Client: The target is a DUF4160 domain-containing protein from Betaproteobacteria: MAPTIVRDGQFRLFFFSREEKRIHVHVAHPDGEAKFWLMPEVTLAVNMGLSPLQLRQAQAVVDAHFTEIEDAWRRHFGS
The starting nanobody, numbered sequentially along its chain, is: EVQLQASGGGLVQAGGSLRLSCAASGRTSIVDSVAWFRQAPGKEREFVTAIRGTRGFTSYTDSVKGRFTISRDNAKNTVYLEMNSLKPEDTAVYYCATGFILQLEDIRRDGSYDYWGQGTQVTVSS

Predicted starting complex, target first:
């Protein structure tokens, strides 16, 4: 199981793969999972089973923790 | 449900300035992205500018870059469009709209916006 960066309500944010150089985050929920790009703006990359409402909530969680996710990305993948 | 009220239009000479306002009321907690569209007589409605999300990402159509500035005041639930160096081709009815945008390619599409205000007329004389 990939390590958790942030938990916020029912959402768990984590990094999954080092293959992708573009800054992103995965958001797990009991009903599914989504991947979001962070740059140039927080946008949906992949949706696996989240409803439209859950996607709005997931995007809001990513936005609220943007700086923390960005810092964790740098630590995880380094320079 | 959200209600949008666009205001601030008027008649102005070329080179002049106007500031449009888009005030949101009702369930304003669902307001995520706000866009301005315009429609000139005999033309299709076109995207002008939008501001998206809590971080305030902005997008502008090429013809208004450097002349128009979109901004917002979250305390007043109001989005502003400052229009400078106005040209006769800017003459149109200006509409504000709000919606939730998941992908950036959708920010310019009028179908991405669920709630629309009444238009405000902008007329730029030569």
């Amino acid at each position: 199981m990939a390590p958790t960066i942030v938990r916020d309500g029912q959402f768990r944010l984590f990094f999954f793969s080092r293959e992708e150089k573009r800054i992103h985050v995965h958001v797990a929920h009991p009903d599914g999972e989504a991947k979001f790009w962070l740059m140039p703006e927080v946008t949906l990359a992949v949706n696996m089973g989240l409803s439209p409402l859950q996607l709005r909530q997931a995007q809001a969680v990513v936005d609220a923790h943007f700086t923390e996710i960005e810092d964790a990305w740098r630590r995880h993948f380094g320079s | 449900e959200v209600q949008l009220q666009a205001s601030g239009g008027g008649l102005v000479q070329a080179g002049g300035s106007l500031r449009l306002s888009c005030a949101a009321s009702g369930r304003t907690s669902i307001v995520d992205s706000v866009a301005w569209f315009r429609q000139a007589p005999g033309k299709e409605r076109e995207f002008v500018t939008a501001i998206r999300g809590t971080r305030g990402f902005t997008s502008y159509t090429d013809s208004v870059k450097g002349r128009f500035t979109i901004s917002r005041d979250n305390a007043k639930n109001t989005v502003y469009l400052e229009m400078n160096s106005l040209k006769p081709e800017d003459t149109a009815v200006y509409y504000c709209a709000t919606g939730f945008i998941l992908q950036l390619e959708d920010i310019r599409r009028d179908g991405s916006y669920d709630y629309w205000g009444q238009g405000t007329q902008v007329t730029v004389s030569s």

Consultant: All structures and outcomes here are computed predictions, with no laboratory measurement behind them.

Client: What happens with R52->L and F57->L in the nanobody's CDR2, plus F100->L in CDR3?

Consultant: The starting design has no reliable placement on the target, so the old residues have no known partners. This variant is predicted to bind worse. It cannot be placed reliably either, leaving no contacts to explain why.

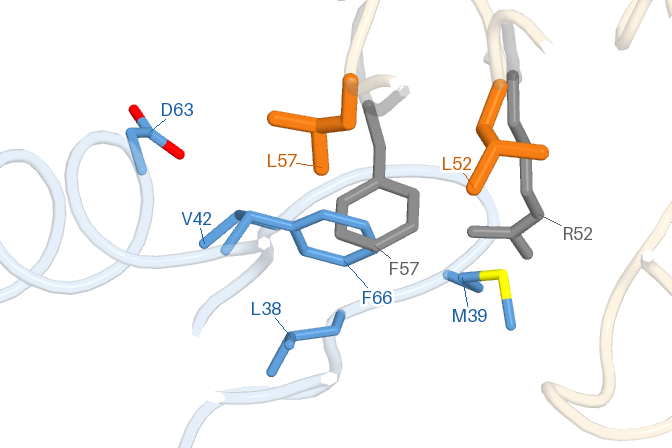
R52->L and F57->L near target V42, D63 and F66, with the old binder laid onto the new pose, old side chains gray, new ones orange and target residues blue. Throughout, dashed lines are the polar contacts of just the one model drawn; the discussion ignores those that don't recur across predictions.

Client: And F57->L alone?

Consultant: Again, F57 has no established partner. Predicted binding is worse, and the placement remains uncertain. Leucine is still hydrophobic, so the broad aromatic ring may be what matters.

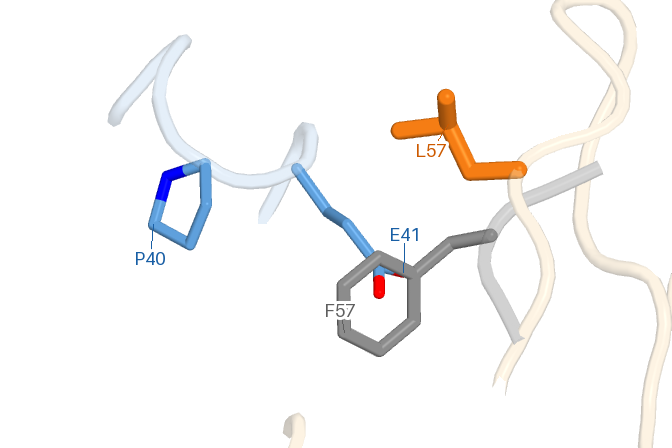
F57->L with target P40 and E41.

Client: What about T54->V in CDR2?

Consultant: T54 also has no assignable contacts, and the substitution swaps its hydroxyl for a methyl. The variant is predicted to bind better and becomes the template. A credible complex appears, with V54 against target D63. Valine cannot hydrogen-bond through its side chain, so it probably offers a compact surface that helps seat the loop.

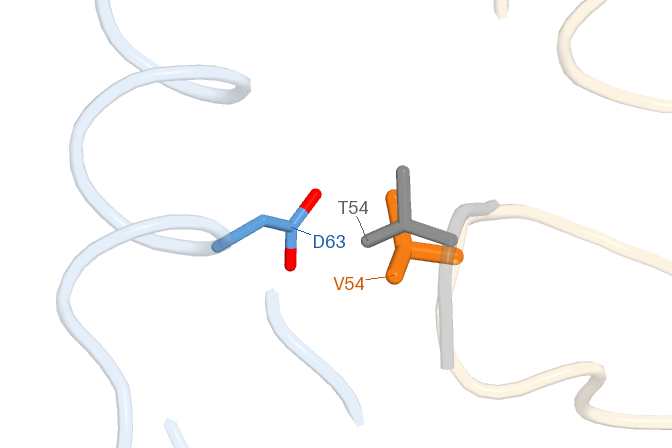
T54->V with target D63.

Client: How does I101->W in CDR3 fare?

Consultant: I101 only grazes target Q59. With tryptophan, the design is predicted to bind much worse and loses its defined placement. The large ring may not fit, so light contact need not mean spare room.

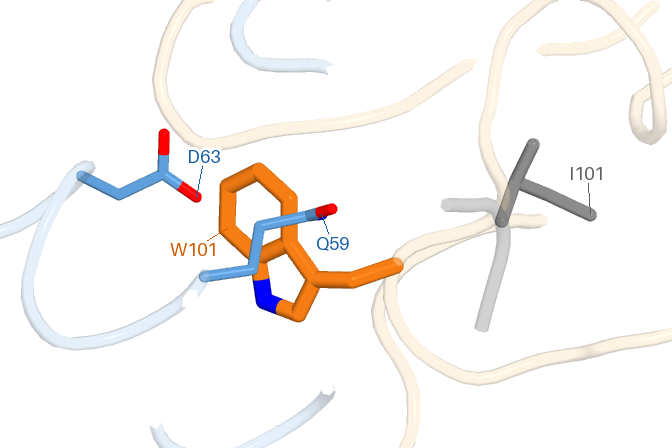
I101->W near target Q59 and D63, laid onto the template's pose.

Client: Suppose CDR3 takes F100->T, I101->L and L104->F.

Consultant: F100 rests against target R56 and Q59, I101 brushes Q59, and L104 meets target E41 and T43. Much worse binding is predicted, with no dependable complex. Removing one ring and adding another could spoil the loop's fit, but no substitution can be singled out.

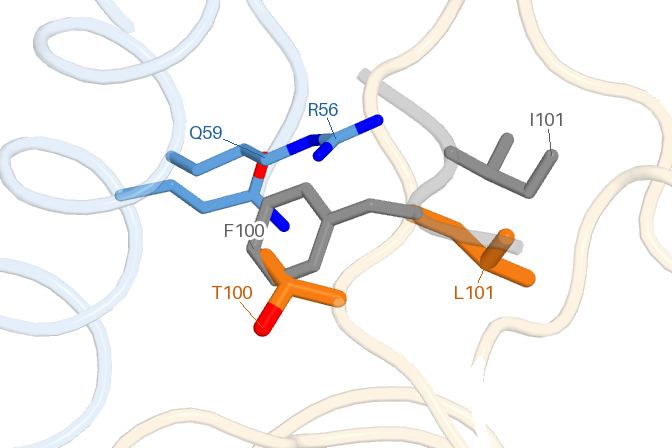
F100->T and I101->L with target R56 and Q59.

Client: What does R55->E do in CDR2?

Consultant: R55 lies against target F66. The charge reversal is predicted to bind far worse, and the placement becomes uncertain. Arginine's long, positive side chain suits an aromatic neighbor, while glutamate is shorter and may be repelled by target E41 and D63 nearby.

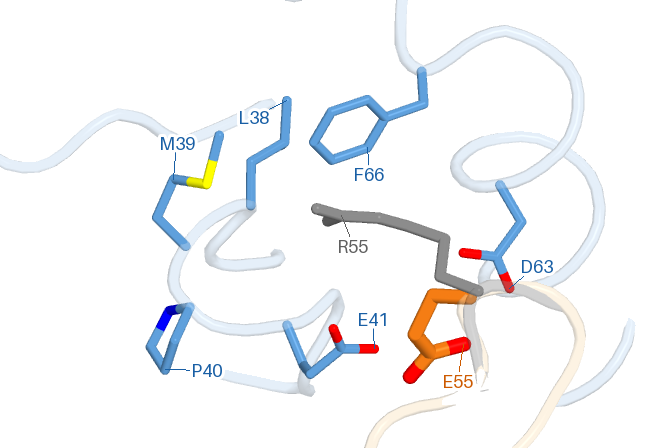
R55->E near target E41, D63 and F66, laid onto the template's pose.

Client: And R55->G with D114->N in CDR3?

Consultant: This removes the side chain touching target F66, whereas D114 has no consistent partner. The prediction is much worse binding, without a reliable complex. D114->N may contribute, but both replacements of R55 suggest that arginine supplies something useful, beyond avoiding a negative charge.

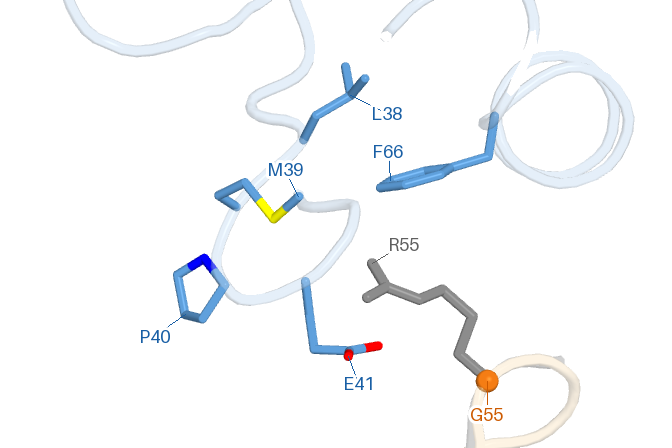
R55->G near target E41 and F66, laid onto the template's pose.

Client: What comes of F57->I, F100->P and L104->V?

Consultant: F57 touches target E41, F100 covers target R56 and Q59, and L104 sits on target E41 and T43. Together they are predicted to bind much worse, with no settled placement. Three contacting side chains shrink and proline constrains the backbone, so several causes are plausible.

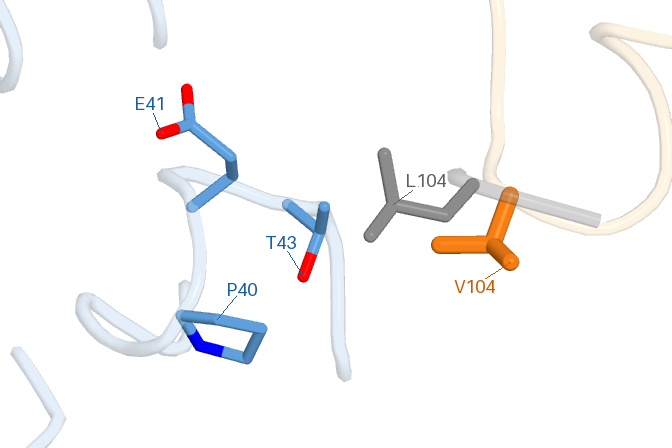
L104->V near target P40, E41 and T43, laid onto the template's pose.

Client: How about V31->T in CDR1, with V54->P and L102->Y?

Consultant: V31 has no lasting contact, and V54 touches target D63. In CDR3, L102 leans on target L55 and forms a backbone-to-backbone hydrogen bond with target L44. This variant is predicted to bind better, so all three substitutions enter the template.

Y102 keeps that bond and spreads across target L44, L55, R56 and Q59. P54 still meets D63, and T31 has no steady partner. The wider aromatic contact, perhaps with a stiffer CDR2, may outweigh some losses: binder R52 gives up a salt bridge to target E41 and a hydrogen bond to Q59, and binder F100 leaves Q59. The individual contributions are unresolved.

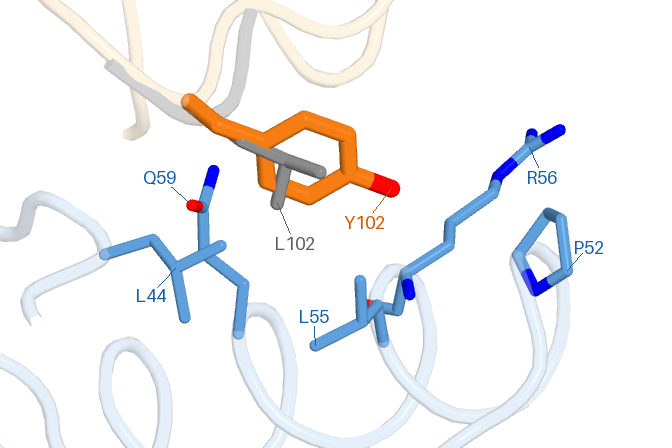
L102->Y with target L44, L55, R56 and Q59.

Client: What about D32->F in CDR1, with F57->H and I101->L?

Consultant: D32 skims target Q59, F57 contacts target E41, and the backbone of I101 hydrogen-bonds to Q59. Predicted binding is far worse, and no trustworthy complex remains. Added bulk at 32, a more polar ring at 57 or altered branching at 101 could each be responsible.

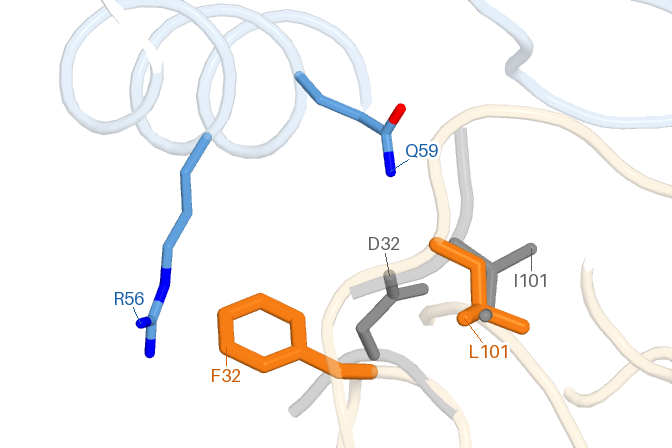
I101->L and D32->F near target R56 and Q59, laid onto the template's pose.

Client: And D32->E with R52->K?

Consultant: Both keep their charge. D32 has only a glancing contact with target Q59, while R52 hydrogen-bonds to the backbone of target V42. The pair is predicted to bind better and is carried forward.

K52 retains the V42 bond, lies along target E41 and forms a salt bridge with it. Binder R55 gains its own salt bridge to E41 and a hydrogen bond to the backbone of target D63. E32 has no steady contact. Lysine's smaller tip may let both positive residues reach E41, although the two substitutions are not separated.

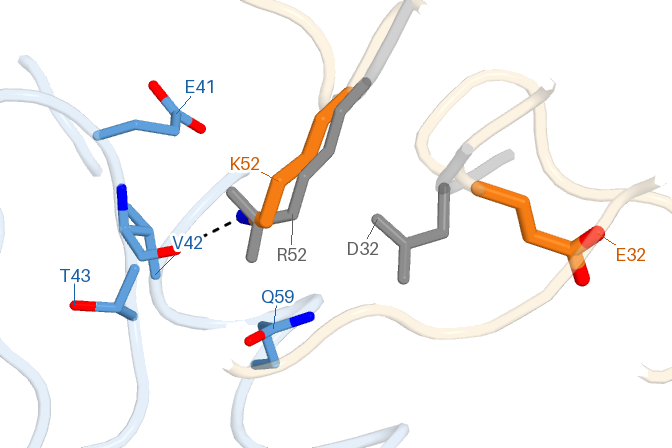
R52->K and D32->E with target E41, V42 and Q59.

Client: What is the effect of I30->P in CDR1?

Consultant: I30 has no consistent contact with the target. With proline, the design is predicted to bind better, making this the new template. P30 has no steady contact either, but neighboring T31 now rests on target A60 and hydrogen-bonds to target D63, while binder I101 loses its backbone bond to target Q59. Proline probably acts indirectly, shaping the loop so that threonine faces the target's helix.

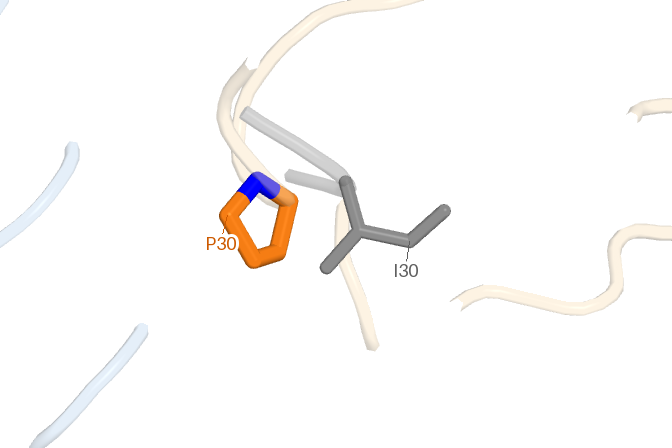
I30->P, with no target residue close enough to draw.

Client: Consider T31->N, F100->V and Y102->L.

Consultant: T31 touches target A60 and D63, hydrogen-bonding to the latter, and F100 rests on target R56. Y102 covers target L44, L55 and Q59, with hydrogen bonds to the backbones of L44 and R56. The combination is predicted to bind worse.

N31 keeps its neighbors but lacks the hydrogen bond, and V100 still reaches R56. L102 keeps the backbone bond to L44 but loses the packing against it and the bond to R56. Binder R55 also loses its bond to the D63 backbone. These losses seem to outweigh a restored bond from binder I101 to Q59 and a new salt bridge from binder D114 to R56.

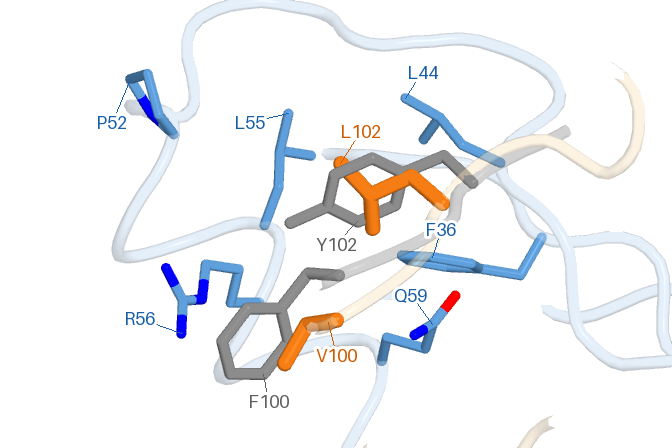
Y102->L and F100->V with target L44, L55, R56 and Q59.

Client: What if Y102->L comes with P54->T?

Consultant: P54 sits against target D63, and Y102 has the contacts just described. Here much worse binding is predicted. T54 hydrogen-bonds to D63, but binder T31 and R55 lose their hydrogen bonds to that residue, and R55 its salt bridge. L102 lacks the bond to target R56. Binder L104 reaches target P40 and binder D114 pairs with R56, evidently without compensating. Threonine may displace better partners of D63, though the lost tyrosine could share the blame.

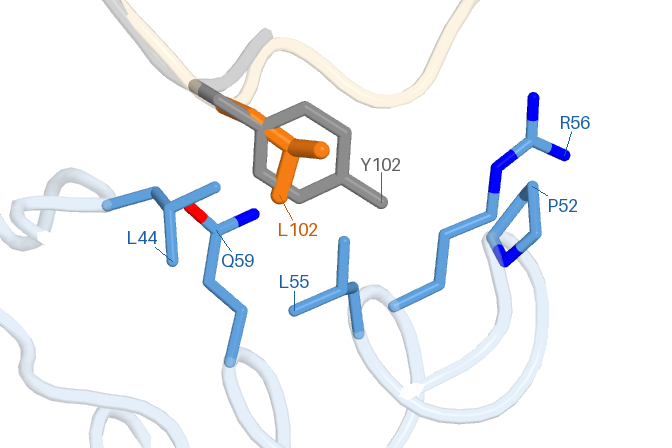
Y102->L with target L44, L55, R56 and Q59.

Client: How does I101->Y do?

Consultant: I101 makes only faint contact with target Q59. The tyrosine variant is predicted to bind far worse. Y101 finds no steady partner, and binder T31 loses its hydrogen bond to target D63, although binder E32 pairs with target R56 and L104 reaches target P40. As with tryptophan, a large ring may disturb how the loops sit.

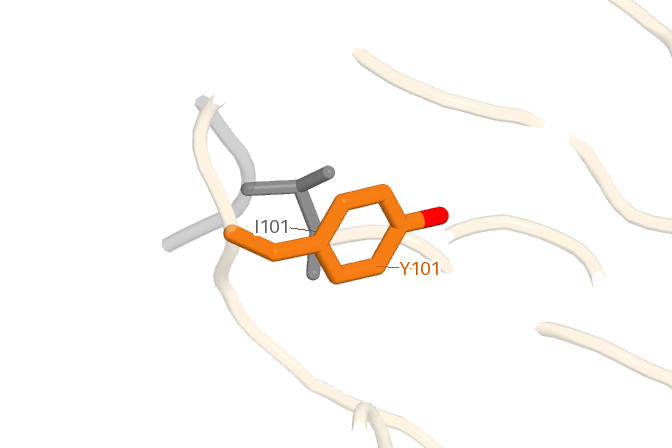
I101->Y, with no target residue close enough to draw.

Client: And D110->E in CDR3?

Consultant: D110 has no regular target partner. Predicted binding is essentially unchanged, and the template keeps aspartate. E110 finds no partner either, as expected for a conservative substitution away from the interface.

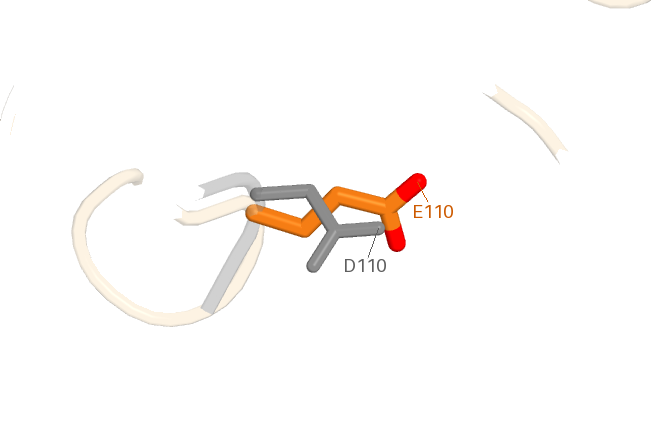
D110->E, with no target residue close enough to draw.

Client: What about P54->G?

Consultant: P54 presses against target D63. With glycine, the prediction is much worse binding. G54 hardly reaches D63, binder T31 loses its bond there, and binder K52 and R55 both lose their salt bridges to target E41. Binder I101 regains its bond to target Q59. Less contact and a looser loop probably unsettle the surrounding network.

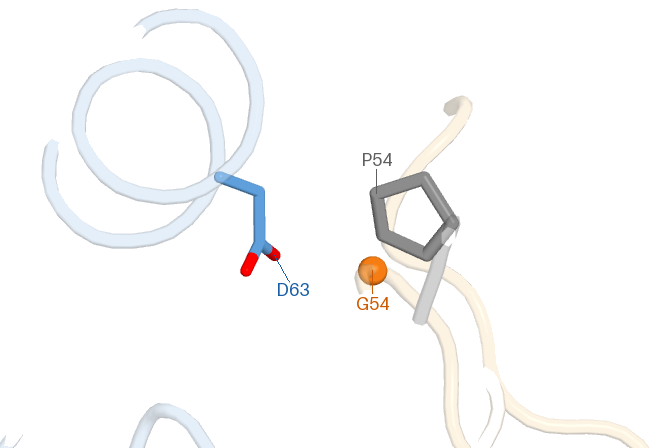
P54->G with target D63.

Client: And F100->L with I101->R?

Consultant: F100 lies on target R56, and I101 brushes target Q59. This variant is predicted to bind far worse and cannot be placed reliably. It removes a ring beside R56 and brings a positive charge near that arginine, either of which might hurt.

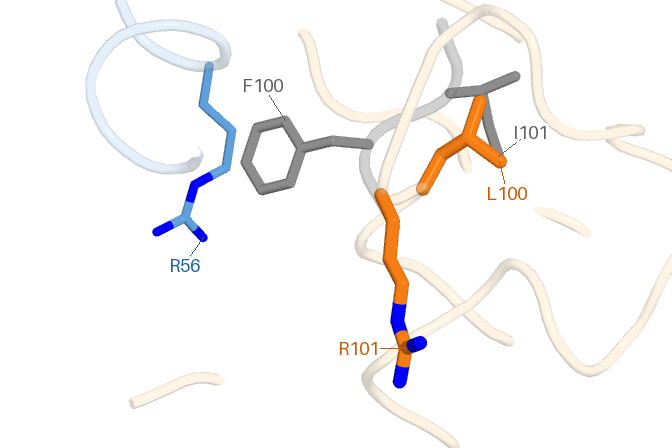
I101->R and F100->L near target R56, laid onto the template's pose.

Client: What happens with P54->R?

Consultant: The proline it replaces touches acidic target D63. Much worse binding is predicted. R54 contacts D63 and target A64 but forms no salt bridge, while binder T31 and R55 lose their hydrogen bonds to D63, and R55 its salt bridge. A long side chain seems to disrupt the partners D63 already has.

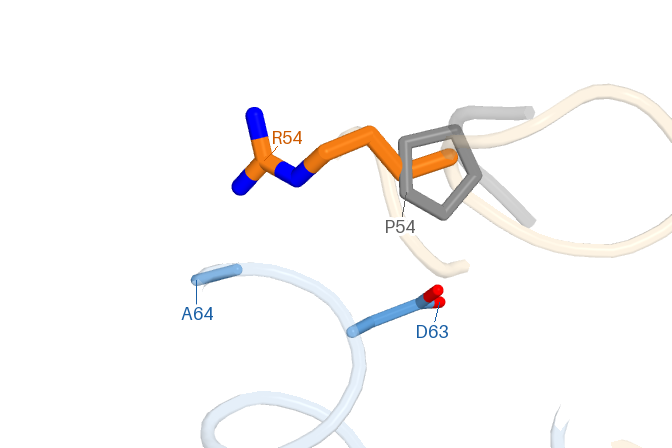
P54->R with target D63 and A64.

Client: Which design is best overall?

Consultant: The template carrying I30->P, V31->T, D32->E, R52->K, T54->P and L102->Y has a confidently modelled interface and is predicted to bind far better than the start. Its sequence is: EVQLQASGGGLVQAGGSLRLSCAASGRTSPTESVAWFRQAPGKEREFVTAIKGPRGFTSYTDSVKGRFTISRDNAKNTVYLEMNSLKPEDTAVYYCATGFIYQLEDIRRDGSYDYWGQGTQVTVSS

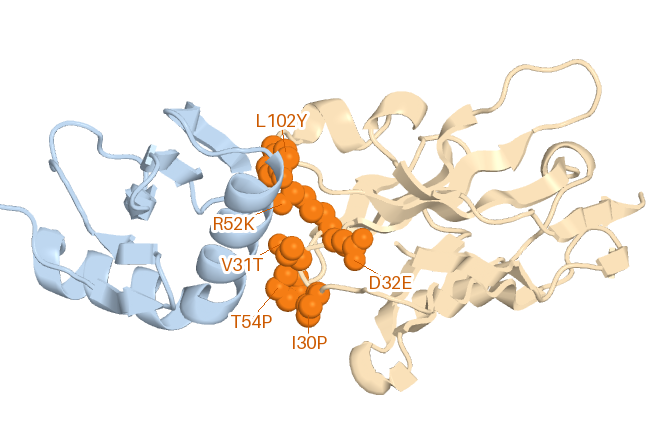
The final complex, with the target pale blue, the binder pale orange and side chains that differ from the start as orange spheres.

Client: So what does this target want from a binder?

Consultant: The predictions favor positive side chains facing target E41 and D63: lysine at binder position 52, and arginine at 55, which bridges both and touches target F66. They favor a compact, nonpolar residue at 54, with proline in the best design, and a small hydrogen-bond donor at 31, apparently positioned by proline at 30.

They also favor aromatic rings on the binder: F57 against target P40 and E41, F100 against target R56, and Y102 across target L44, L55 and Q59. Binder Y102 and Q103 hydrogen-bond to the L44 backbone, and binder L104 rests on target T43. The preferences at 31, 52, 100, 102 and 104 come from combined substitutions, so they are less certain.

The predictions argue against large aromatics at 101, leucine at 57, losing arginine at 55, and glycine, arginine or probably threonine at 54. New contacts tend not to pay when they come at the expense of the network around target D63.